User: Here are the sequences of a Sel1 repeat family protein from an unclassified Limnohabitans and a 91-residue minibinder designed against it.

Target: MRGESITLSPLFQSVPEEIQWHQTDANLGYTKAQHRLGLLYLESAIDAGELYQAYKWLFISVALGNETARYDLVEVNTRLDYDQINEAYQLAEDWFEEKFDEEFERDESSWSLELLKWRFALPLVN

Starting binder: MDKFSNSKFFPKAFSFENIHLFVFILALIKLVRKLKRRLEEDGKPASDEIIDELKEALDRARERLKSDDDINVILVRKYFELYSAYQELIR

The two are predicted to dock like this:
């Protein structure tokens, strides 16, 4: 495990406050905010719902290119069983589907496979 | 054979490489469905170029899945969703 133990940033009075602060940047695709958000959910998890949120944001962060988040994703993965993994990854899937829907509505004439590879830096580009 | 015949064996996690493939397959499904909708609603077929690119992407995804020692059933199911949507598009 190479991820850091999470501590509340001194700019915030509580973990829920910091979680709320990062939501906007995470939804905009900033992988460091996604990573931080996942760690906040993981370290403060009381029930499975928070673990699902941790899984979601760590999965998204890795998918968009933040390789260091993978270590924390493995940690969350060890805390979930098969049925829970099924539920948790669907949260990440839903997020991507919403982003793809927004992208497709924005400009249909410029839509291409090469643009998708370039925009999302996916490993199949090469 | 009995150690697997009466149990639900399911890979617990995506490999890191398979996370990127999963998201790529999701994007392809959305593209294919949009092209199909455009054909049905506007009568505008997808270009031969993008059809060929989709076929190549499908083939590469299949080869990656076949080379993976750990079967991820979730990813395989998504691949077949993509394959089915592609077949409907080119029908």
């Amino acid at each position: 495990m190479r991820g850091e133990s999470i501590t509340l940033s001194p700019l915030f009075q509580s973990v829920p406050e910091e979680i709320q602060w990062h939501q906007t940047d995470a939804n905009l695709g900033y992988t460091k905010a996604q990573h931080r958000l996942g760690l906040l959910y993981l370290e403060s998890a009381i029930d499975a719902g928070e673990l699902y949120q941790a899984y979601k944001w760590l999965f998204i962060s890795v998918a968009l290119g933040n390789e260091t988040a993978r270590y924390d994703l493995v940690e969350v993965n060890t805390r979930l069983d098969y049925d829970q993994i099924n539920e948790a990854y669907q949260l990440a899937e839903d997020w991507f589907e919403e982003k793809f829907d927004e992208e497709f509505e924005r400009d249909e004439s410029s839509w291409s496979l090469e643009l998708l590879k370039w925009r999302f830096a996916l490993p199949l580009v090469n | 054979m009995d150690k697997f015949s009466n149990s639900k064996f399911f890979p617990k996690a995506f490999s890191f490489e398979n996370i990127h493939l999963f998201v790529f397959i999701l994007a392809l499904i959305k593209l294919v469905r949009k092209l199909k909708r455009r054909l049905e609603e506007d009568g505008k077929p997808a270009s031969d170029e993008i059809i060929d690119e989709l076929k190549e992407a499908l083939d590469r995804a299949r080869e990656r899945l076949k080379s993976d020692d750990d079967i991820n059933v979730i990813l395989v199911r998504k691949y077949f969703e993509l394959y089915s949507a592609y077949q409907e598009l080119i029908r």

Where do they meet?

Reply: The binder's helix 2 lies along a largely hydrophobic target surface running from Phe59 and Val62 past Phe96 and Phe100 to Phe104 and Trp111, with acidic residues alongside. The preceding binder loop reaches target Asn77 and Tyr82, while helix 4 meets target Tyr89 and Glu93. All structures and outcomes here are computed predictions, not assay measurements.

User: Each variant builds on the best design so far, the parent. What is your verdict on A27F with K34R?

Reply: Favourable; predicted binding goes up, and this becomes the parent. In helix 2, Ala27 touches target Phe100 and Leu116, whereas Phe27 also reaches Phe104 and Phe120, plausibly filling an aromatic hollow. Arg34 keeps the lysine's contact with target Phe104 and adds Trp111 and salt bridges to Asp101 and Glu105. Either change could be responsible.

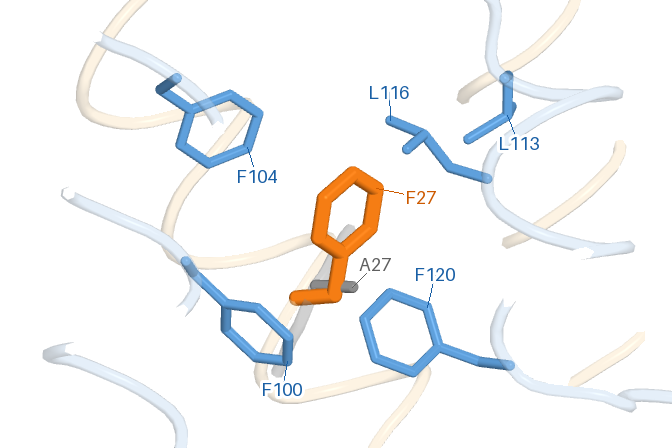
A27F, with the old side chain gray, the new one orange and target residues blue, including Phe100, Phe104, Leu116 and Phe120. Only one of the repeated predictions is pictured each time, with dashes for its possible hydrogen bonds; only those that persist from model to model count as bonds in the text.

User: How does I19L change affinity?

Reply: It probably lowers it, by the prediction. Both side chains at this helix 2 position meet target Phe59, Val62 and Ala63, though binder Leu26 loses target Glu97. The contacts offer little explanation; leucine's different branching may fit less well.

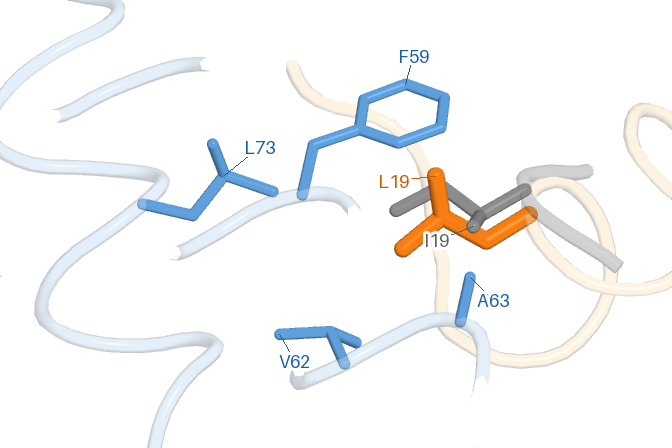
I19L beside target Phe59, Val62 and Ala63.

User: Does L26K compromise recognition of the target?

Reply: Yes, predicted recognition suffers badly. Leu26, in helix 2, rests against target Glu93, Glu97 and Phe100. Lysine forms a salt bridge with Glu93 but loses the other contacts, and the binder shifts, pulling its Phe14 and Phe22 off target Phe59. A charge pair apparently cannot replace the hydrophobic fit.

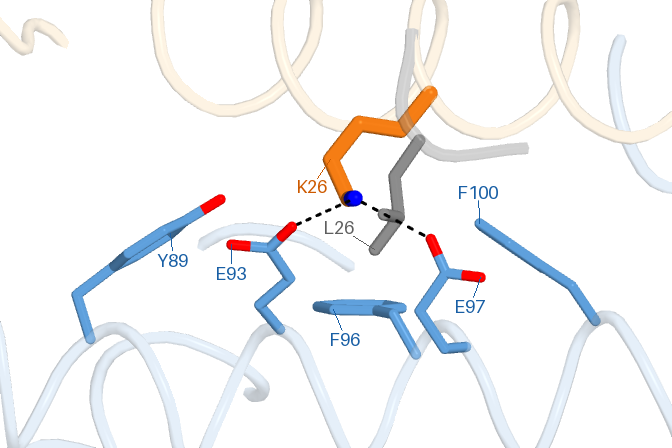
L26K with target Glu93, Glu97 and Phe100.

User: How does the variant with K8M, V23A, L31I and V73L stack up against the parent?

Reply: Far behind it in predicted binding. In helix 2, shortening Val23 trades target Phe96 for Phe120, and Ile31 keeps target Phe104 and Trp111 but loses Leu113. Neither Met8 nor Leu73 touches the target consistently. Poorer packing along helix 2 is a likely cause, though no change is isolated.

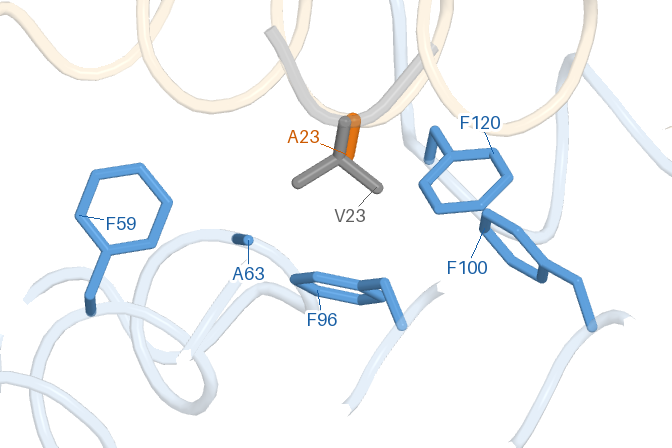
V23A near target Phe96, Phe100 and Phe120.

User: Is L31E a gain or a loss for binding?

Reply: A large predicted loss. Leu31 nestles among target Phe104, Trp111 and Leu113, while glutamate only grazes Phe104. Binder Arg34 also loses its salt bridges. This hydrophobic patch presumably offers nothing to repay stripping water from a carboxylate.

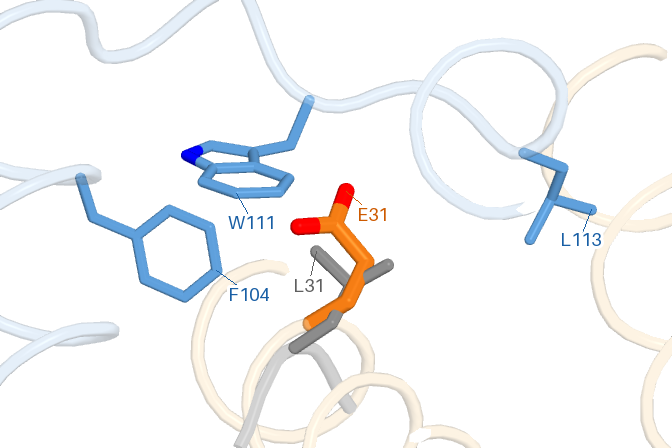
L31E with target Phe104, Trp111 and Leu113.

User: Sort H20R into a bin: stronger binder, weaker binder or no change.

Reply: Stronger binder, as modelled, and it becomes the parent. His20, in helix 2, hydrogen-bonds to the backbone of target Val62 and Ala63. Arginine keeps Ala63, exchanges Val62 for the backbone of Ala121 and leans against Pro123. Its length seems to let it bridge separate stretches of the target.

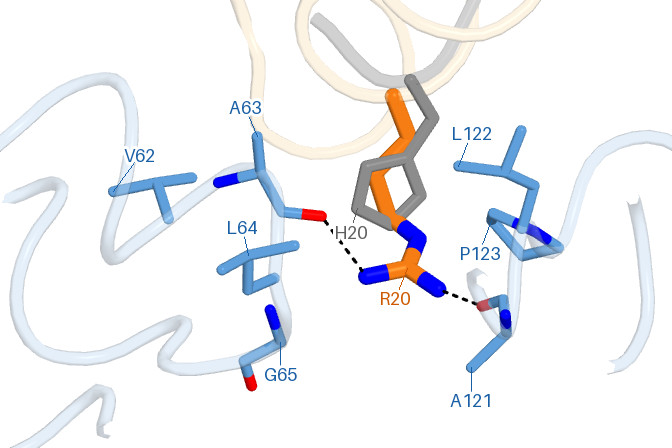
H20R among target Val62, Ala63, Ala121 and Pro123.

User: What is the verdict on F14P, S15T, K30A and I50L together?

Reply: Favourable; computed binding rises, and all four carry forward. In the loop, Pro14 gives up target Phe59 but keeps the backbone hydrogen bond to Arg70. Ala30 retains target Phe100 while losing Glu97 and the Asp101 salt bridge. Thr15 and Leu50 only brush the target. Elsewhere, binder Leu26 gains target Phe96, and binder Asn72 hydrogen-bonds to target Tyr89. Proline may stiffen the loop, but the credit cannot be divided.

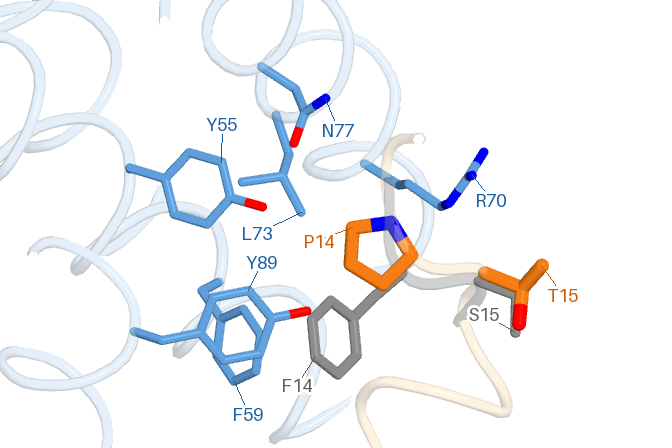
F14P and S15T near target Phe59, Arg70 and Leu73.

User: What do F16L, L26G, L54M and R60L do to affinity?

Reply: They are predicted to lower it. Leu16, early in helix 2, keeps target Glu67 but loses Val62. Gly26 gives up target Glu93 and Phe96, and glycine also tends to destabilise helices. In helix 3, Met54 has no lasting target contact, while Leu60 picks up target Leu124. Removing the side chain at 26 is a plausible culprit.

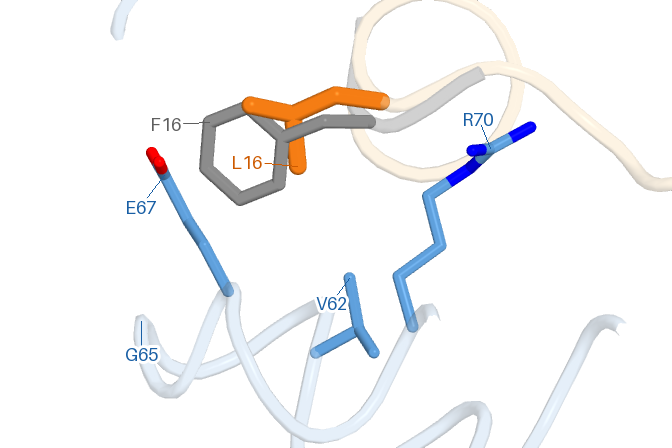
F16L with target Val62, Glu67 and Arg70.

User: Is recognition compromised by I19V?

Reply: No, predicted recognition is essentially unaffected, and the parent stays. Valine still meets target Phe59, Val62 and Ala63. Like isoleucine, and unlike leucine, it branches at the beta carbon, which suggests that shape matters more than size here.

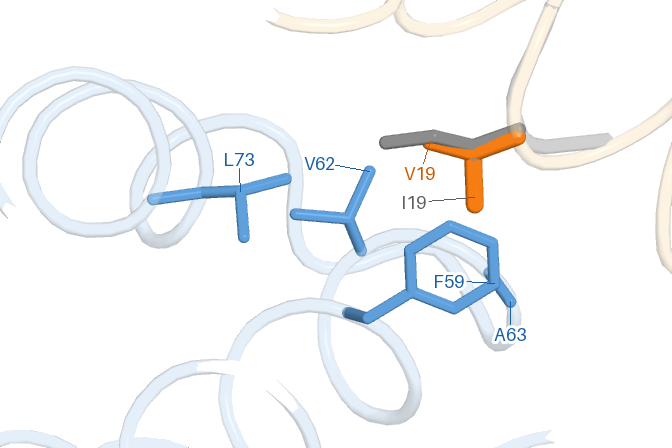
I19V beside target Phe59, Val62 and Ala63.

User: How does F22S with F24W compare with the parent?

Reply: It falls behind in the prediction. In helix 2, Phe22 lies against target Phe59 and Tyr89, which serine scarcely reaches. Trp24 keeps target Lys117 and Val125 and adds Leu122. Binder Asn72 also loses its hydrogen bond to target Tyr89. Losing the ring at 22 probably outweighs anything tryptophan brings.

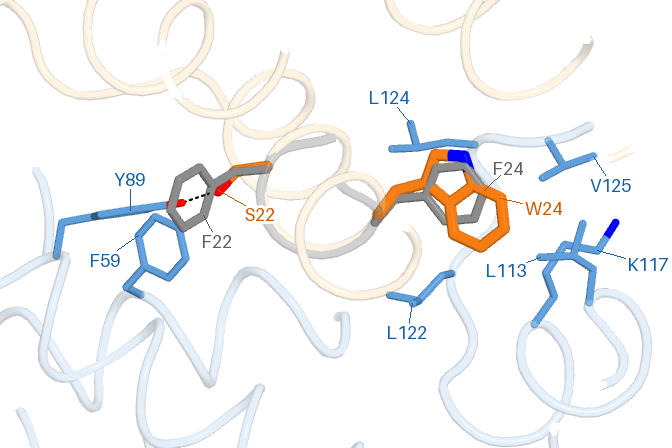
F24W and F22S with target Phe59, Tyr89, Lys117, Leu122 and Val125.

User: Do T15V, R34A, R38T and I74V add up to a gain or a loss?

Reply: A predicted loss. Ala34 still touches target Phe104 and Trp111 but forfeits the Glu105 salt bridge. In helix 4, Val74 keeps target Tyr89 and loses Tyr82 and Asn86. Thr38 stays against target Trp111, and Val15 gains target Phe59. The shortened side chains at 34 and 74 could both contribute.

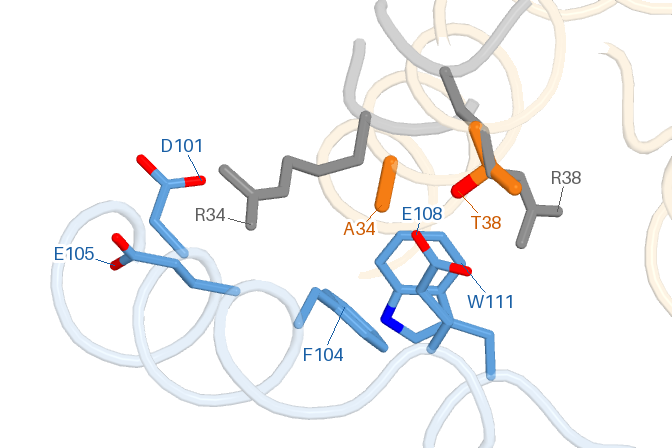
R34A and R38T near target Phe104, Glu105 and Trp111.

User: Which bin does P11A belong in: stronger, weaker or no change?

Reply: No change in modelled binding, so the parent stands. Alanine loses target Ile85 but preserves this loop position's contact with Tyr82 and backbone hydrogen bond to Asn77. The proline ring appears dispensable.

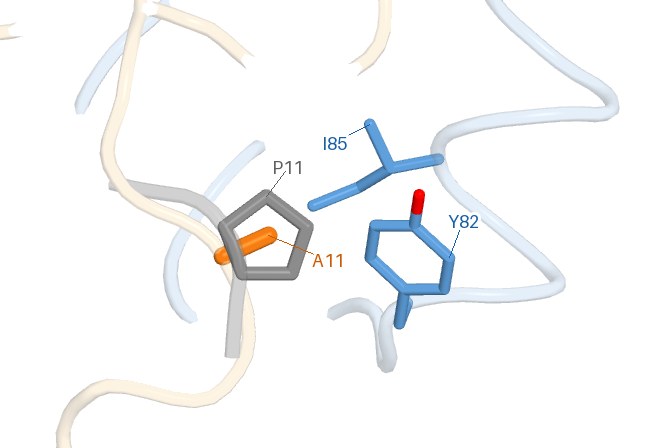
P11A beside target Tyr82 and Ile85.

User: What verdict would you give P14R, F24K, N72L and V73R?

Reply: Very unfavourable; predicted binding drops sharply. Arg14 loses the backbone hydrogen bond to target Arg70, and Leu72 cannot make asparagine's bond to target Tyr89. Lys24 moves from target Lys117 and Val125 to Phe120 and Leu122, while Arg73 meets target Tyr82. The binder repositions and its Pro11 comes away from the target. Positive charges introduced near target Arg70 and Lys117 may be partly to blame.

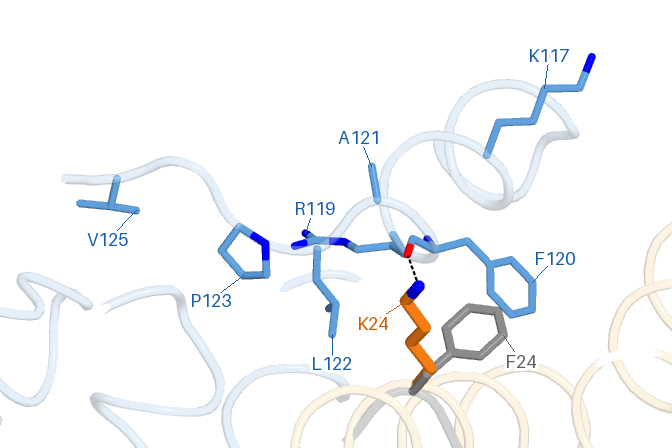
F24K with target Lys117, Phe120, Leu122 and Val125.

User: How is affinity affected by F16L, F24Y, R38K and R60Y?

Reply: It is predicted to stay about the same, and the parent is kept. Leu16 again loses target Val62. Tyr24 keeps target Lys117 and swaps Val125 for Leu122 and Pro123; Tyr60 also meets that proline. Lys38 trades target Trp111 for a salt bridge with Glu108. These positions seem tolerant, though gains and losses may cancel.

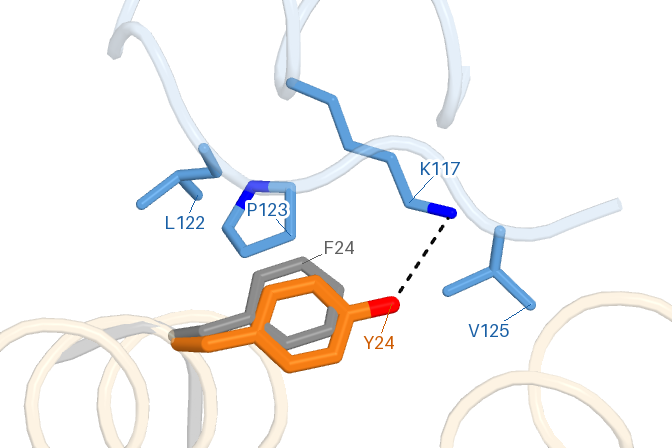
F24Y with target Lys117, Leu122, Pro123 and Val125.

User: Does F10H compromise recognition?

Reply: No, computed recognition holds level, and the parent remains. Phe10, in the loop, rests on target Asp81, whereas histidine hydrogen-bonds to the backbone of Leu80. At this polar edge, the exchange looks even.

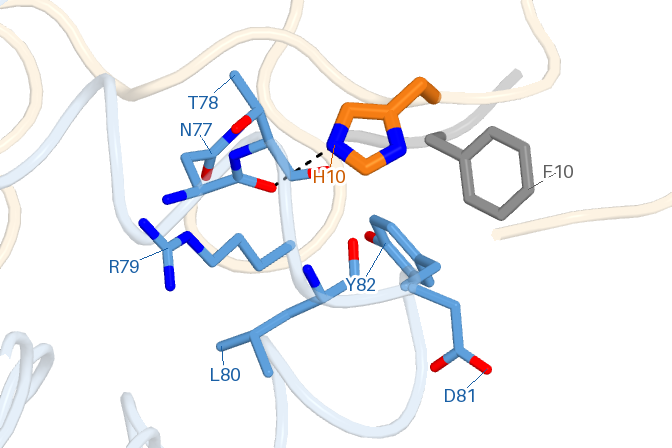
F10H near target Leu80 and Asp81.

User: Where does the variant with T15W and K78E stand against the parent?

Reply: Far behind, by the prediction. Lys78, in helix 4, forms a salt bridge with target Glu93; glutamate puts a like charge there instead. Trp15 finds no stable target contact, and binder Pro11 loses target Asn77, Tyr82 and Ile85. Repulsion is a reasonable explanation, but the bulky tryptophan could also disturb the loop.

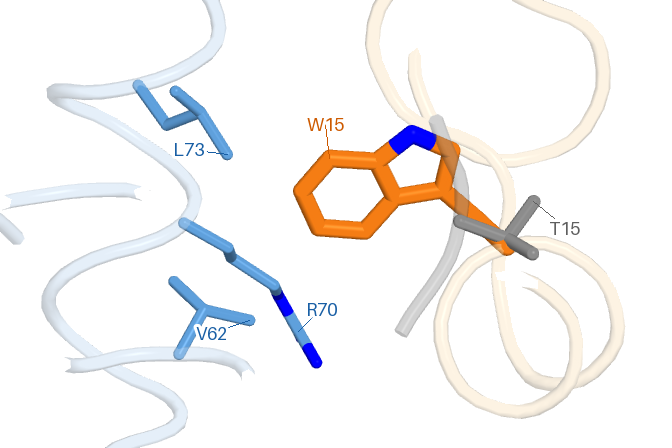
T15W near target Val62, Arg70 and Leu73.

User: Would you call E53Y a gain or a loss?

Reply: Neither; it is a predicted wash, and is not adopted. Glu53, in helix 3, only skims target Leu113, while tyrosine lies against Leu113 and Lys117. However, binder Phe27 and Phe24 respectively lose those same residues, so tyrosine may merely take over existing contacts.

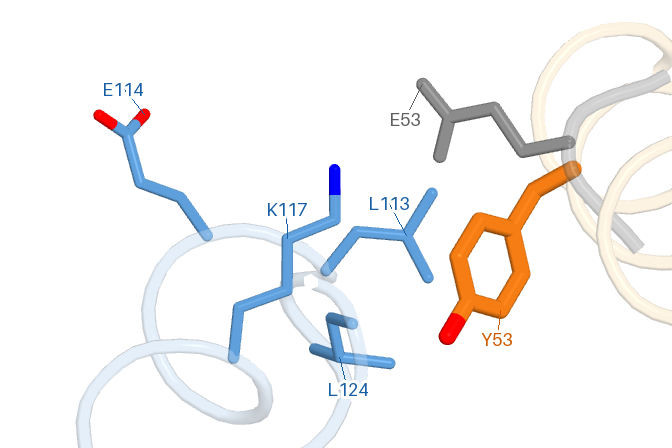
E53Y with target Leu113 and Lys117.

User: Sort A13F, L31I, L35M and E53D together: stronger, weaker or no change?

Reply: Much weaker, as modelled. Phe13 adds target Arg70 and Leu73 to alanine's Val74 and Asn77, but nearby binder Pro11 loses its hydrogen bond to target Asn77. Ile31 keeps only target Phe104. Met35 still meets target Trp111, and Asp53 remains marginal. Loop crowding and a poorer fit at 31 are both possible causes.

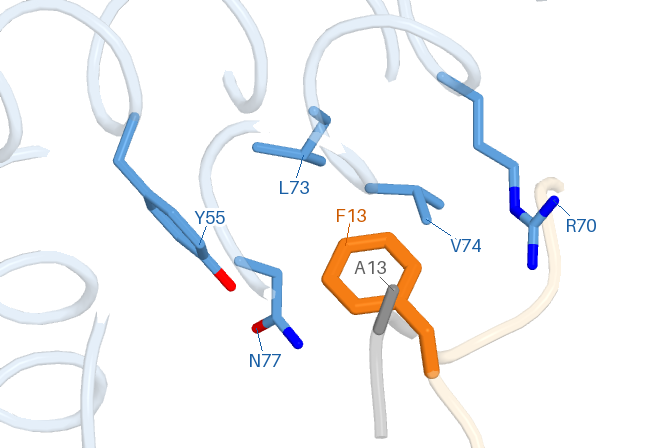
A13F among target Arg70, Leu73, Val74 and Asn77.

User: And the verdict on F16G, L26E, L31V and R38Q?

Reply: Unfavourable; predicted binding goes down. Gly16 has only glancing contact with target Val62 and Glu67. Glu26 loses target Phe96 and brings negative charge close to Glu93. Val31 loses target Trp111 and Leu113, and Gln38 also leaves Trp111. Thinner packing along helix 2 and repulsion probably combine.

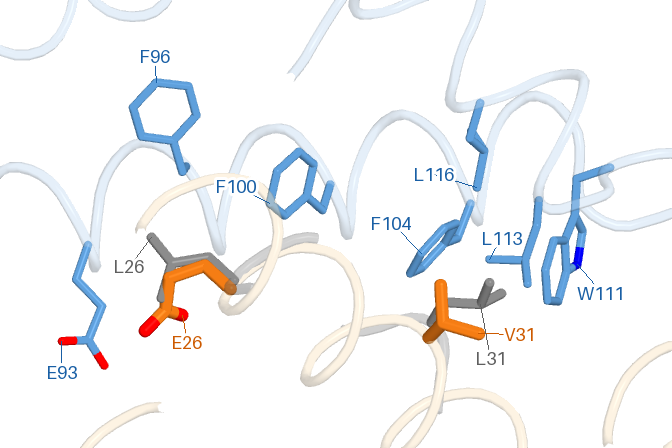
L31V and L26E with target Glu93, Phe96, Phe104, Trp111 and Leu113.

User: Which design comes out best overall?

Reply: The one carrying F14P, S15T, H20R, A27F, K30A, K34R and I50L. Its predicted binding is far better than the starting design's, and its interface is modelled with confidence.

Final binder: MDKFSNSKFFPKAPTFENIRLFVFILFLIALVRRLKRRLEEDGKPASDELIDELKEALDRARERLKSDDDINVILVRKYFELYSAYQELIR

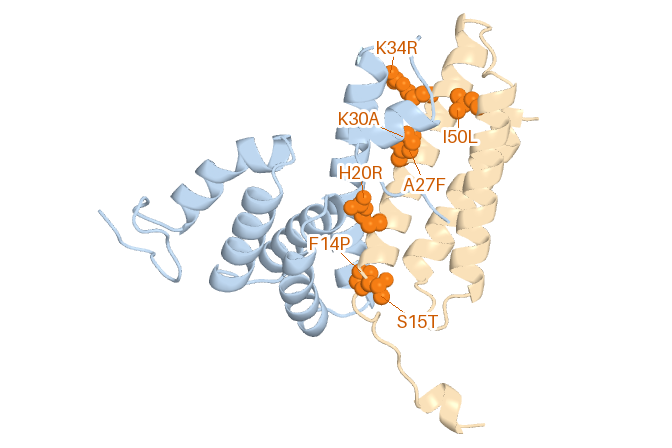
The final complex, with the target pale blue, the binder pale orange and side chains that differ from the start as orange spheres.

User: What does this target want from a binder?

Reply: The predictions favour a hydrophobic face on helix 2. Binder Phe27 sits among target Phe100, Phe104 and Phe120, flanked by Leu26 against target Phe96 and Leu31 against target Trp111 and Leu113. Position 19 prefers isoleucine or valine to leucine. Phe22 and Val23 also look worth keeping, although they, like Phe27, change only in combinations.

Around that face, the predictions favour long, positive side chains: binder Arg20 reaching the target backbone and, less certainly, Arg34 pairing with target Glu105 and Lys78 with target Glu93. The better designs also keep the loop's backbone bonds to target Asn77 and Arg70. Binder positions 10, 11 and 53 tolerate the single changes tried.

The clearest things to avoid are lysine at 26 and glutamate at 31, and every variant replacing either leucine does worse. Acidic side chains near target Glu93 and bulky ones at binder positions 13 to 15 also look risky, though that evidence comes from combined changes.